The target was a TonB C-terminal domain-containing protein from Saccharophagus degradans.

Target sequence: MIRNYLAAFTGLYLTIFSAPSLAADRTDKTLTFEPTPFKNSELYCENDNDIFPAKNEFELINYSIMSSEEGERFGFITLRNTSSGQRIFTQDQLLAILGDCSRKPPQPIEKKFAGNETISLQVNFGLSRFPILKLITER

Starting minibinder: SLAELPPYGLDENGEEIEVEPLAVDFRNVSEEVAKALIEYLKSQGYEPFKKSDDPNIVYLQKPLQ

The predicted pose of the binder on its target:
Amino acid sequence: MIRNYLAAFTGLYLTIFSAPSLAADRTDKTLTFEPTPFKNSELYCENDNDIFPAKNEFELINYSIMSSEEGERFGFITLRNTSSGQRIFTQDQLLAILGDCSRKPPQPIEKKFAGNETISLQVNFGLSRFPILKLITER
Amino acid sequence: SLAELPPYGLDENGEEIEVEPLAVDFRNVSEEVAKALIEYLKSQGYEPFKKSDDPNIVYLQKPLQ
């Protein structure tokens, strides 16, 4: 929680005290979309530790990768519950494969899907010095 | 200057409120995905609040109160 701005709109008149630090932090947090999902990671990332998503009935229809210069990693994903019954999507059902070939779930999430429902949502993978190469929901 | 986002805004009475600011650069994404993400962010409480000089960047904020 950052409290460097003390006045409302006229706080844009910024005292000299806040400008450099706040500007750098804010610039670092702009989210950009990566140009394309990386399919090449399938050729270069061994699964030496046998890390897989938990068994689930979700289909990953598509996704976009977003990141900041600070190293925040996000996915904007479209998932479909392929079952006819309600299912809850949780973080252990999705993994990111990162540029160092590590596998990482997103931060905790709990999203209810009705049977056959398709939902688009943003998921947060936290800070990483390596970009996301691929997202997977299946072995 | 491109992504200076204050962590506060004004309520209807002109008093400072805390906000969660967000900047998203949409230059590498289709209009369909951009609209879907904006709609999702609105469902999470974010609203666009000012226009960037860069037409690819959208500034949003979400009240924390």

All structures were modelled, and their effects on binding were predicted rather than measured.

The first candidate changed binder Asp25 to Leu and Val29 to Trp. Asp25 had made a backbone hydrogen bond with target Leu31 and packed against Thr32, while Val29 touched target Phe33. Under these substitutions, predicted affinity moved downward. No reliable pose emerged, and either losing the aspartate or adding tryptophan's bulk could have been responsible.

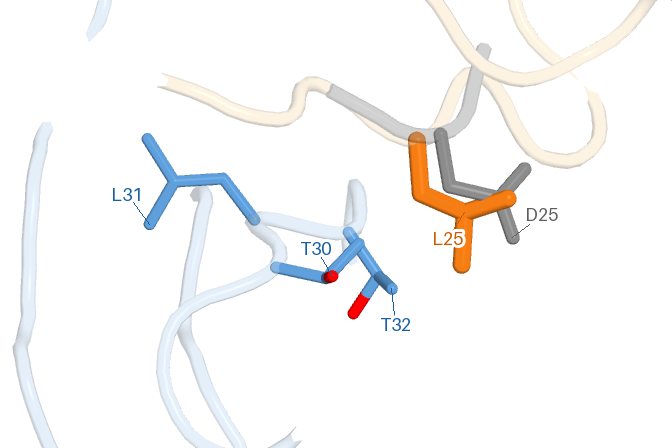
Asp25 to Leu near target Thr30, Leu31 and Thr32, with the old side chain gray, the new one orange and target residues blue. In every panel, a dashed line is a polar contact in that particular model; the discussion ignores those that don't recur across predictions.

Next came binder Glu16 to Gln, at a strand position without steady target contact, and Val33 to Ile, where the helix met target Phe33. There was reason to expect binding neither stronger nor weaker. The pose shifted, but Gln16 stayed uninvolved and Ile33 kept the contact, suggesting room for either branched hydrophobic residue.

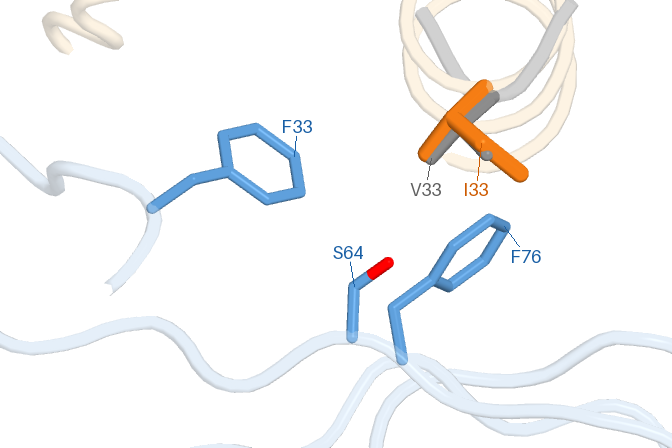
Val33 to Ile near target Phe33, Ser64 and Phe76.

Binder Phe26 to Ile and Tyr40 to Ile replaced a loop ring touching target Phe33 and a helix ring lying against target Phe76, Leu121 and Gln122. With these substitutions, predicted affinity fell. The complex could not be modelled confidently; the shorter isoleucines may have lacked the necessary reach.

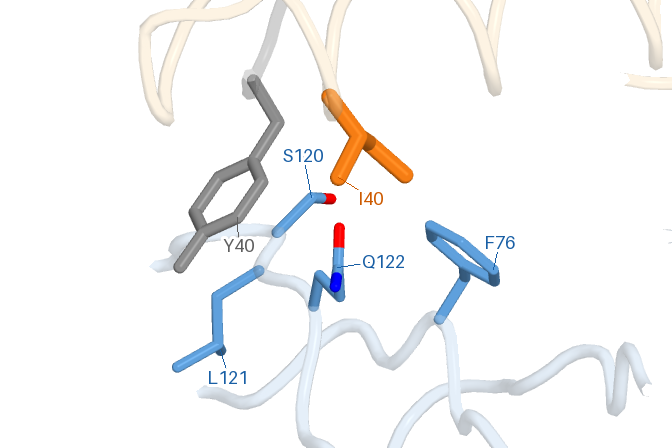
Tyr40 to Ile near target Phe76, Leu121 and Gln122.

Binder Asn28 to Asp was paired with Val33 to Ile. Asn28 had hydrogen-bonded to the backbone of target Phe33, against which Val33 packed. Computed affinity was maintained. In a shifted pose, Ile33 still touched Phe33 while Asp28 had no steady partner, so the hydrogen bond seemed dispensable.

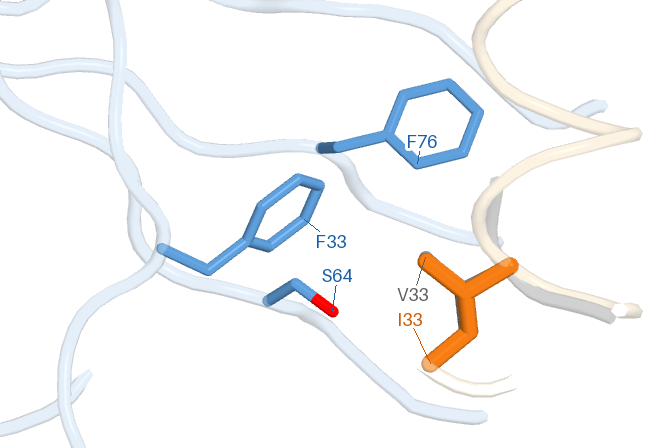
Val33 to Ile beside target Phe33, Ser64 and Phe76.

Binder Asp25 to Lys, tried alone, reversed the charge beside target Leu31 and Thr32. Set against the incumbent, the best design so far, its predicted binding was inferior. It yielded no dependable pose. Lysine can make the same backbone bond, so the side chain evidently mattered too.

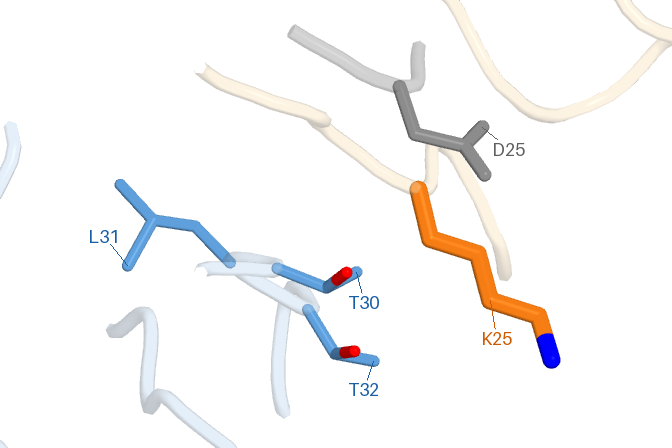
Asp25 to Lys near target Thr30, Leu31 and Thr32.

Binder Tyr8 to His altered a strand residue that grazed target Leu12, while Asn28 to Tyr altered the hydrogen-bonding partner of target Phe33. The pair left predicted affinity as it was. The pose moved and neither new residue held a contact, again suggesting that Asn28 was not essential.

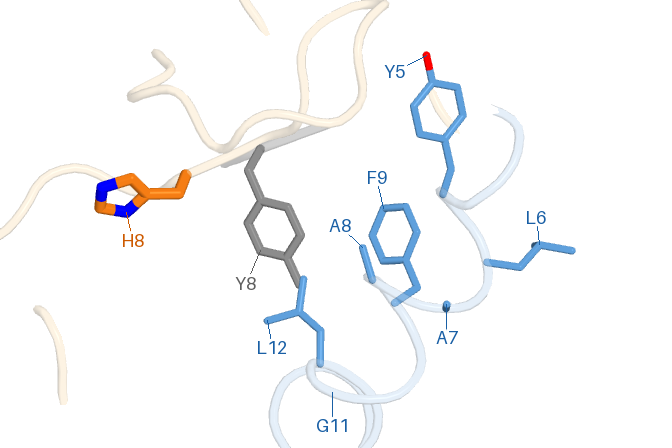
Tyr8 to His near target Tyr5, Phe9 and Leu12.

Another candidate combined binder Pro7 to Tyr, in a loop touching target Arg26, with Tyr40 to Lys, facing target Phe76, Leu121 and Gln122. Modelled affinity moved downward. The pose was uncertain. A charge on that largely hydrophobic patch may have been costly, as may losing proline's rigidity.

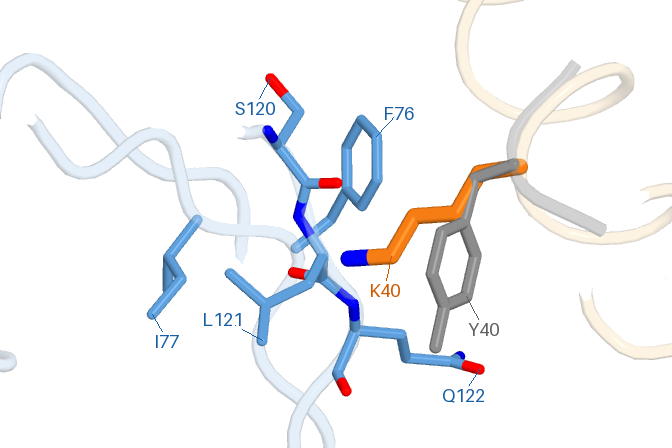
Tyr40 to Lys near target Phe76, Leu121 and Gln122.

Binder Glu16 to Asp shortened a residue without steady contact, and Ala36 to Tyr enlarged a helix residue resting on target Phe76. There was reason to expect weaker binding. No convincing pose was found. Crowding at position 36 seemed the likelier cause, although that substitution was not isolated.

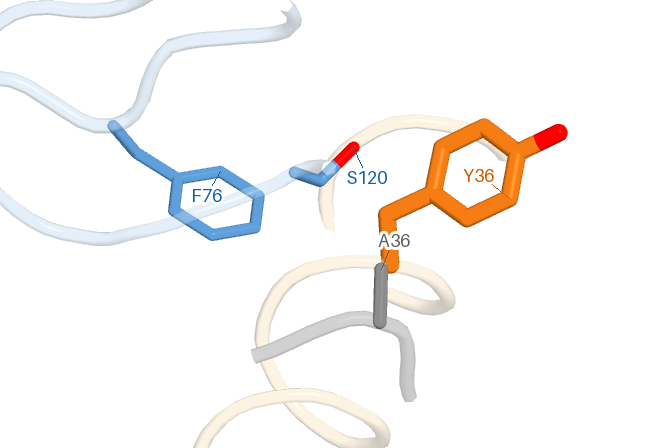
Ala36 to Tyr near target Phe76 and Ser120.

Binder Leu5 to Glu changed a loop residue that only brushed target Arg26. With this substitution, predicted affinity rose, and the candidate became the incumbent. Glu5 made no steady contact, but the pose shifted and binder Ala23 gained a backbone hydrogen bond with target Lys29. The benefit may have come from better strand pairing, though the contacts did not show how Glu5 encouraged it.

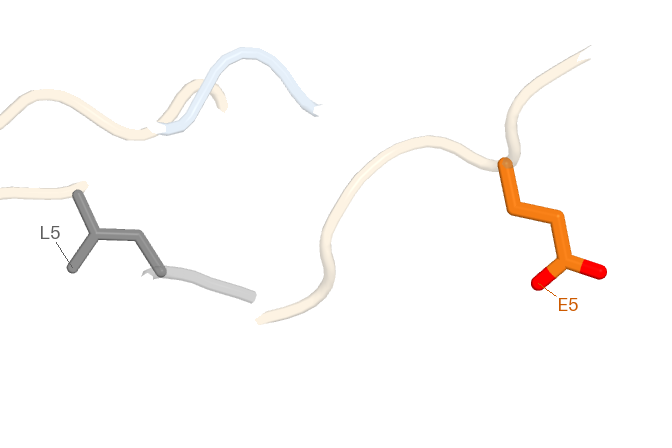
Leu5 to Glu, with no target residue close enough to be drawn.

Binder Ala23 to Arg and Asp25 to Gly both lay in that strand. Ala23 had bonded to the backbones of target Lys29 and Leu31 and touched Thr30, while Asp25 met target Leu31 and Thr32. Predicted affinity decreased sharply. No reliable pose remained; arginine may have crowded the pairing, or flexible glycine loosened it.

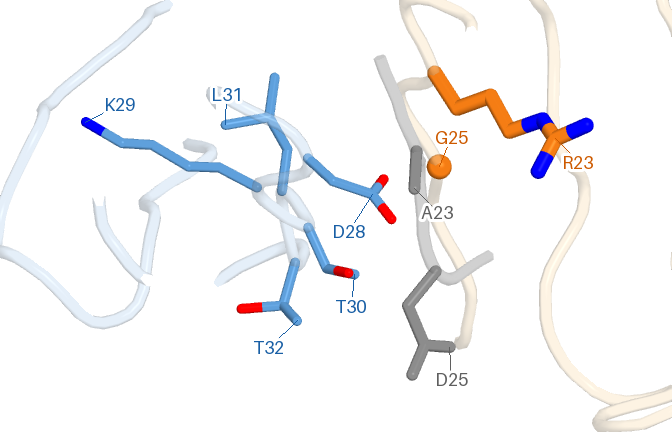
Ala23 to Arg and Asp25 to Gly along target Asp28 through Thr32.

On the binder's helix, Leu37 to Tyr accompanied Tyr40 to Met. Leu37 had packed against target Phe33, Met66 and Phe76, and Tyr40 against target Phe76, Leu121 and Gln122. Predicted binding was superior to the incumbent's, and both substitutions were kept. In an adjusted pose, both positions retained their partners, and Tyr37 also touched and hydrogen-bonded to Gln122. Flexible methionine may have accommodated the neighbouring ring, but their contributions could not be separated.

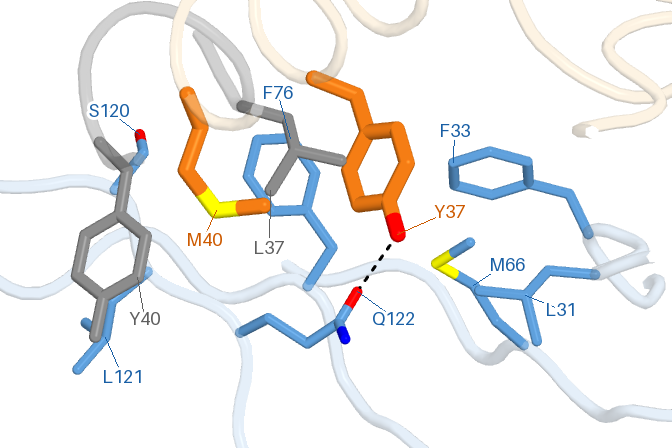
Leu37 to Tyr and Tyr40 to Met near target Phe33, Met66, Phe76, Leu121 and Gln122.

Binder Pro21 to Phe changed a strand residue touching target Arg26 and Thr27, while Tyr37 to Phe removed the hydroxyl bonded to target Gln122. The pair greatly weakened predicted affinity. The pose shifted, Phe21 touched only Thr27, and Phe37 kept its packing without the hydrogen bond. Either loss could have contributed.

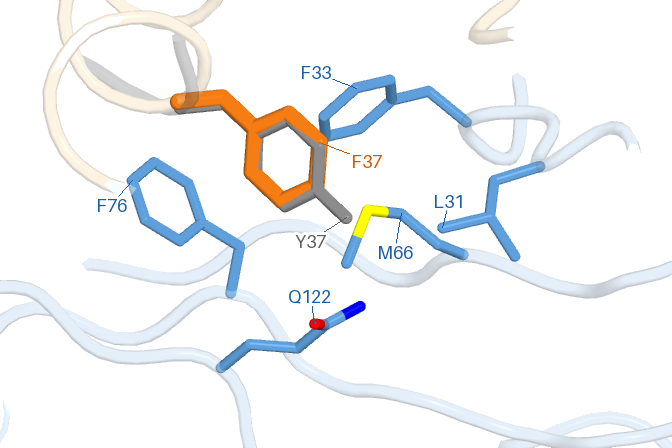
Tyr37 to Phe near target Phe33, Met66, Phe76 and Gln122.

Binder Phe26 to Arg and Val29 to Thr changed loop residues that both rested on target Phe33. Under these substitutions, predicted affinity moved upward, making this the incumbent. The new arginine scarcely reached Phe33, but Thr29 held its contact and binder Asn28 now packed there too. The more polar loop may have settled better in the shifted pose.

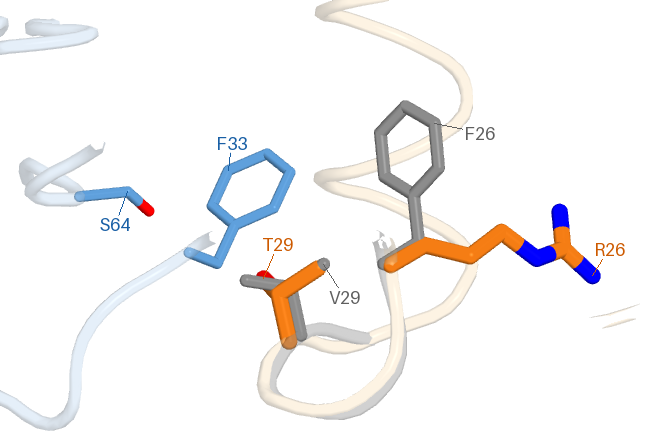
Phe26 to Arg and Val29 to Thr near target Phe33 and Ser64.

Binder Val19 to Ala trimmed a strand residue in glancing contact with target Arg26. There was reason to expect weaker binding. Ala19 still grazed that arginine, but the pose moved: binder Glu16 gained a salt bridge with it, while binder Lys51 lost one with target Asp28. Valine, which favors strands, may have helped position this region.

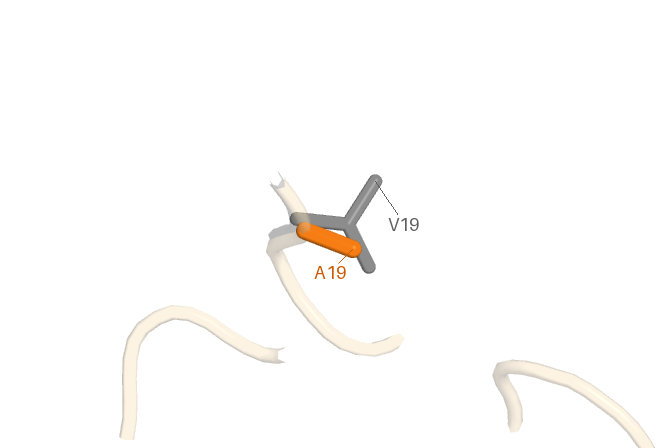
Val19 to Ala, with no target residue near enough to appear.

Binder Asp25 to Lys, beside target Leu31 and Thr32, was combined with Tyr37 to Phe, at the hydrogen bond to target Gln122. Computed affinity fell. Lys25 kept its contacts and added target Thr30, Phe37 added Leu31, and binder Asn28 reached target Glu34, but the Gln122 hydrogen bond disappeared. Extra packing apparently could not offset losing the hydroxyl, the aspartate or both.

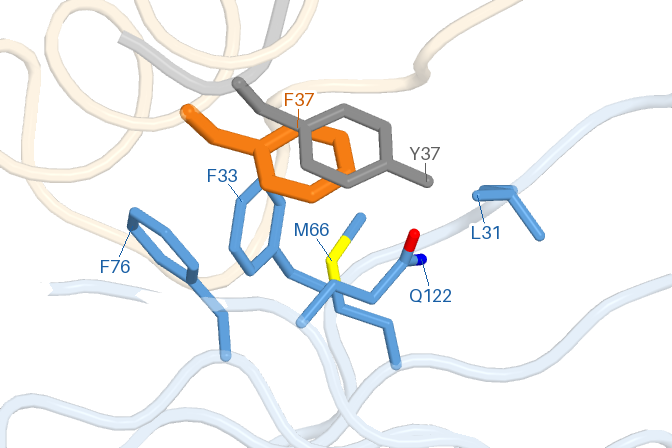
Tyr37 to Phe beside target Leu31, Phe33, Met66, Phe76 and Gln122.

Binder Tyr59 to Lys replaced a third-strand residue that lightly touched target Asp28. Predicted affinity decreased. Lys59 formed a salt bridge with target Asp25, but the pose shifted and binder Lys51 lost its bridge to target Asp28. As with Val19 to Ala, a new ion pair seemed not to compensate.

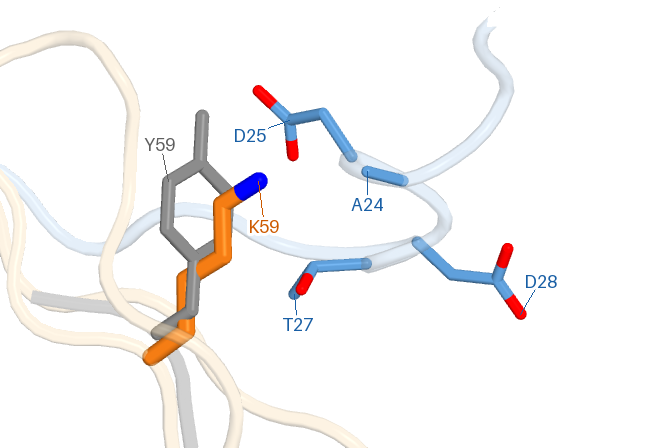
Tyr59 to Lys near target Asp25, Thr27 and Asp28.

Binder Asp25 to Leu, beside target Leu31 and Thr32, was joined by Gln61 to Tyr, at a strand position hydrogen-bonded to target Arg26. Predicted binding was far inferior to the incumbent's. Leu25 preserved its contacts, but Tyr61 had no steady partner, and the shifted pose moved binder Pro21 from target Asp28 to Arg26. The lost hydrogen bond probably mattered, though the leucine may have contributed.

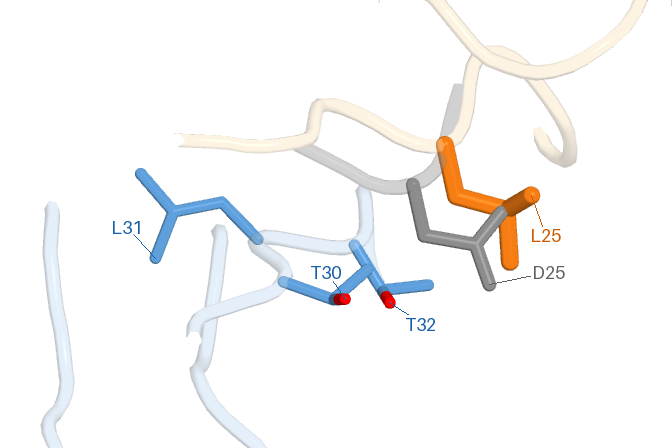
Asp25 to Leu beside target Thr30, Leu31 and Thr32.

The best design overall carried Leu5 to Glu, Phe26 to Arg, Val29 to Thr, Leu37 to Tyr and Tyr40 to Met. It had a confidently modelled interface and was predicted to bind far better than the starting minibinder.

Final sequence: SLAEEPPYGLDENGEEIEVEPLAVDRRNTSEEVAKAYIEMLKSQGYEPFKKSDDPNIVYLQKPLQ

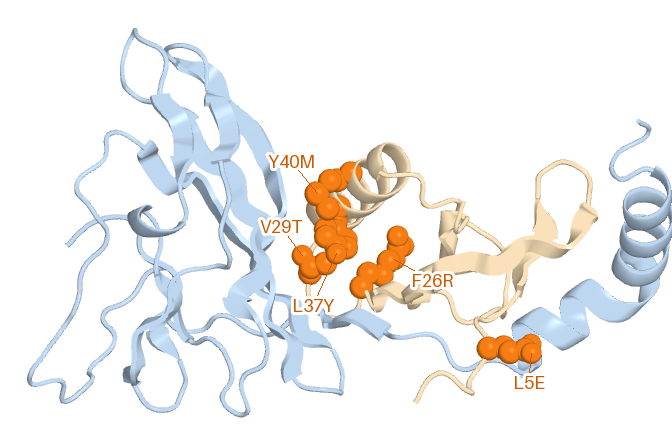
The final complex, with the target pale blue, the binder pale orange and side chains differing from the start as orange spheres.

The predictions favored a binder strand paired with target Lys29 through Thr32, with hydrophobic Leu22, small Ala23 and acidic Asp25. Every candidate that replaced that aspartate fared worse. They also favored a helix covering target Phe33, Met66, Phe76, Leu121 and Gln122, with Val or Ile at binder position 33, small Ala36, Tyr37 offering both a ring and a hydrogen bond, and flexible, nonpolar Met40. The connecting loop did well with polar Arg26 and Thr29 together, and tolerated changes at position 28.

At the interface's edge, the models preferred Glu to Leu at binder position 5, and favored keeping binder Lys51 paired with target Asp28, Gln61 bonded to target Arg26, and Val19, Pro21 and Tyr59 in place. They discouraged trading the Lys51 salt bridge for another and, on evidence from paired substitutions only, placing bulky residues at binder positions 23, 29 or 36, or Ile or Lys at position 40.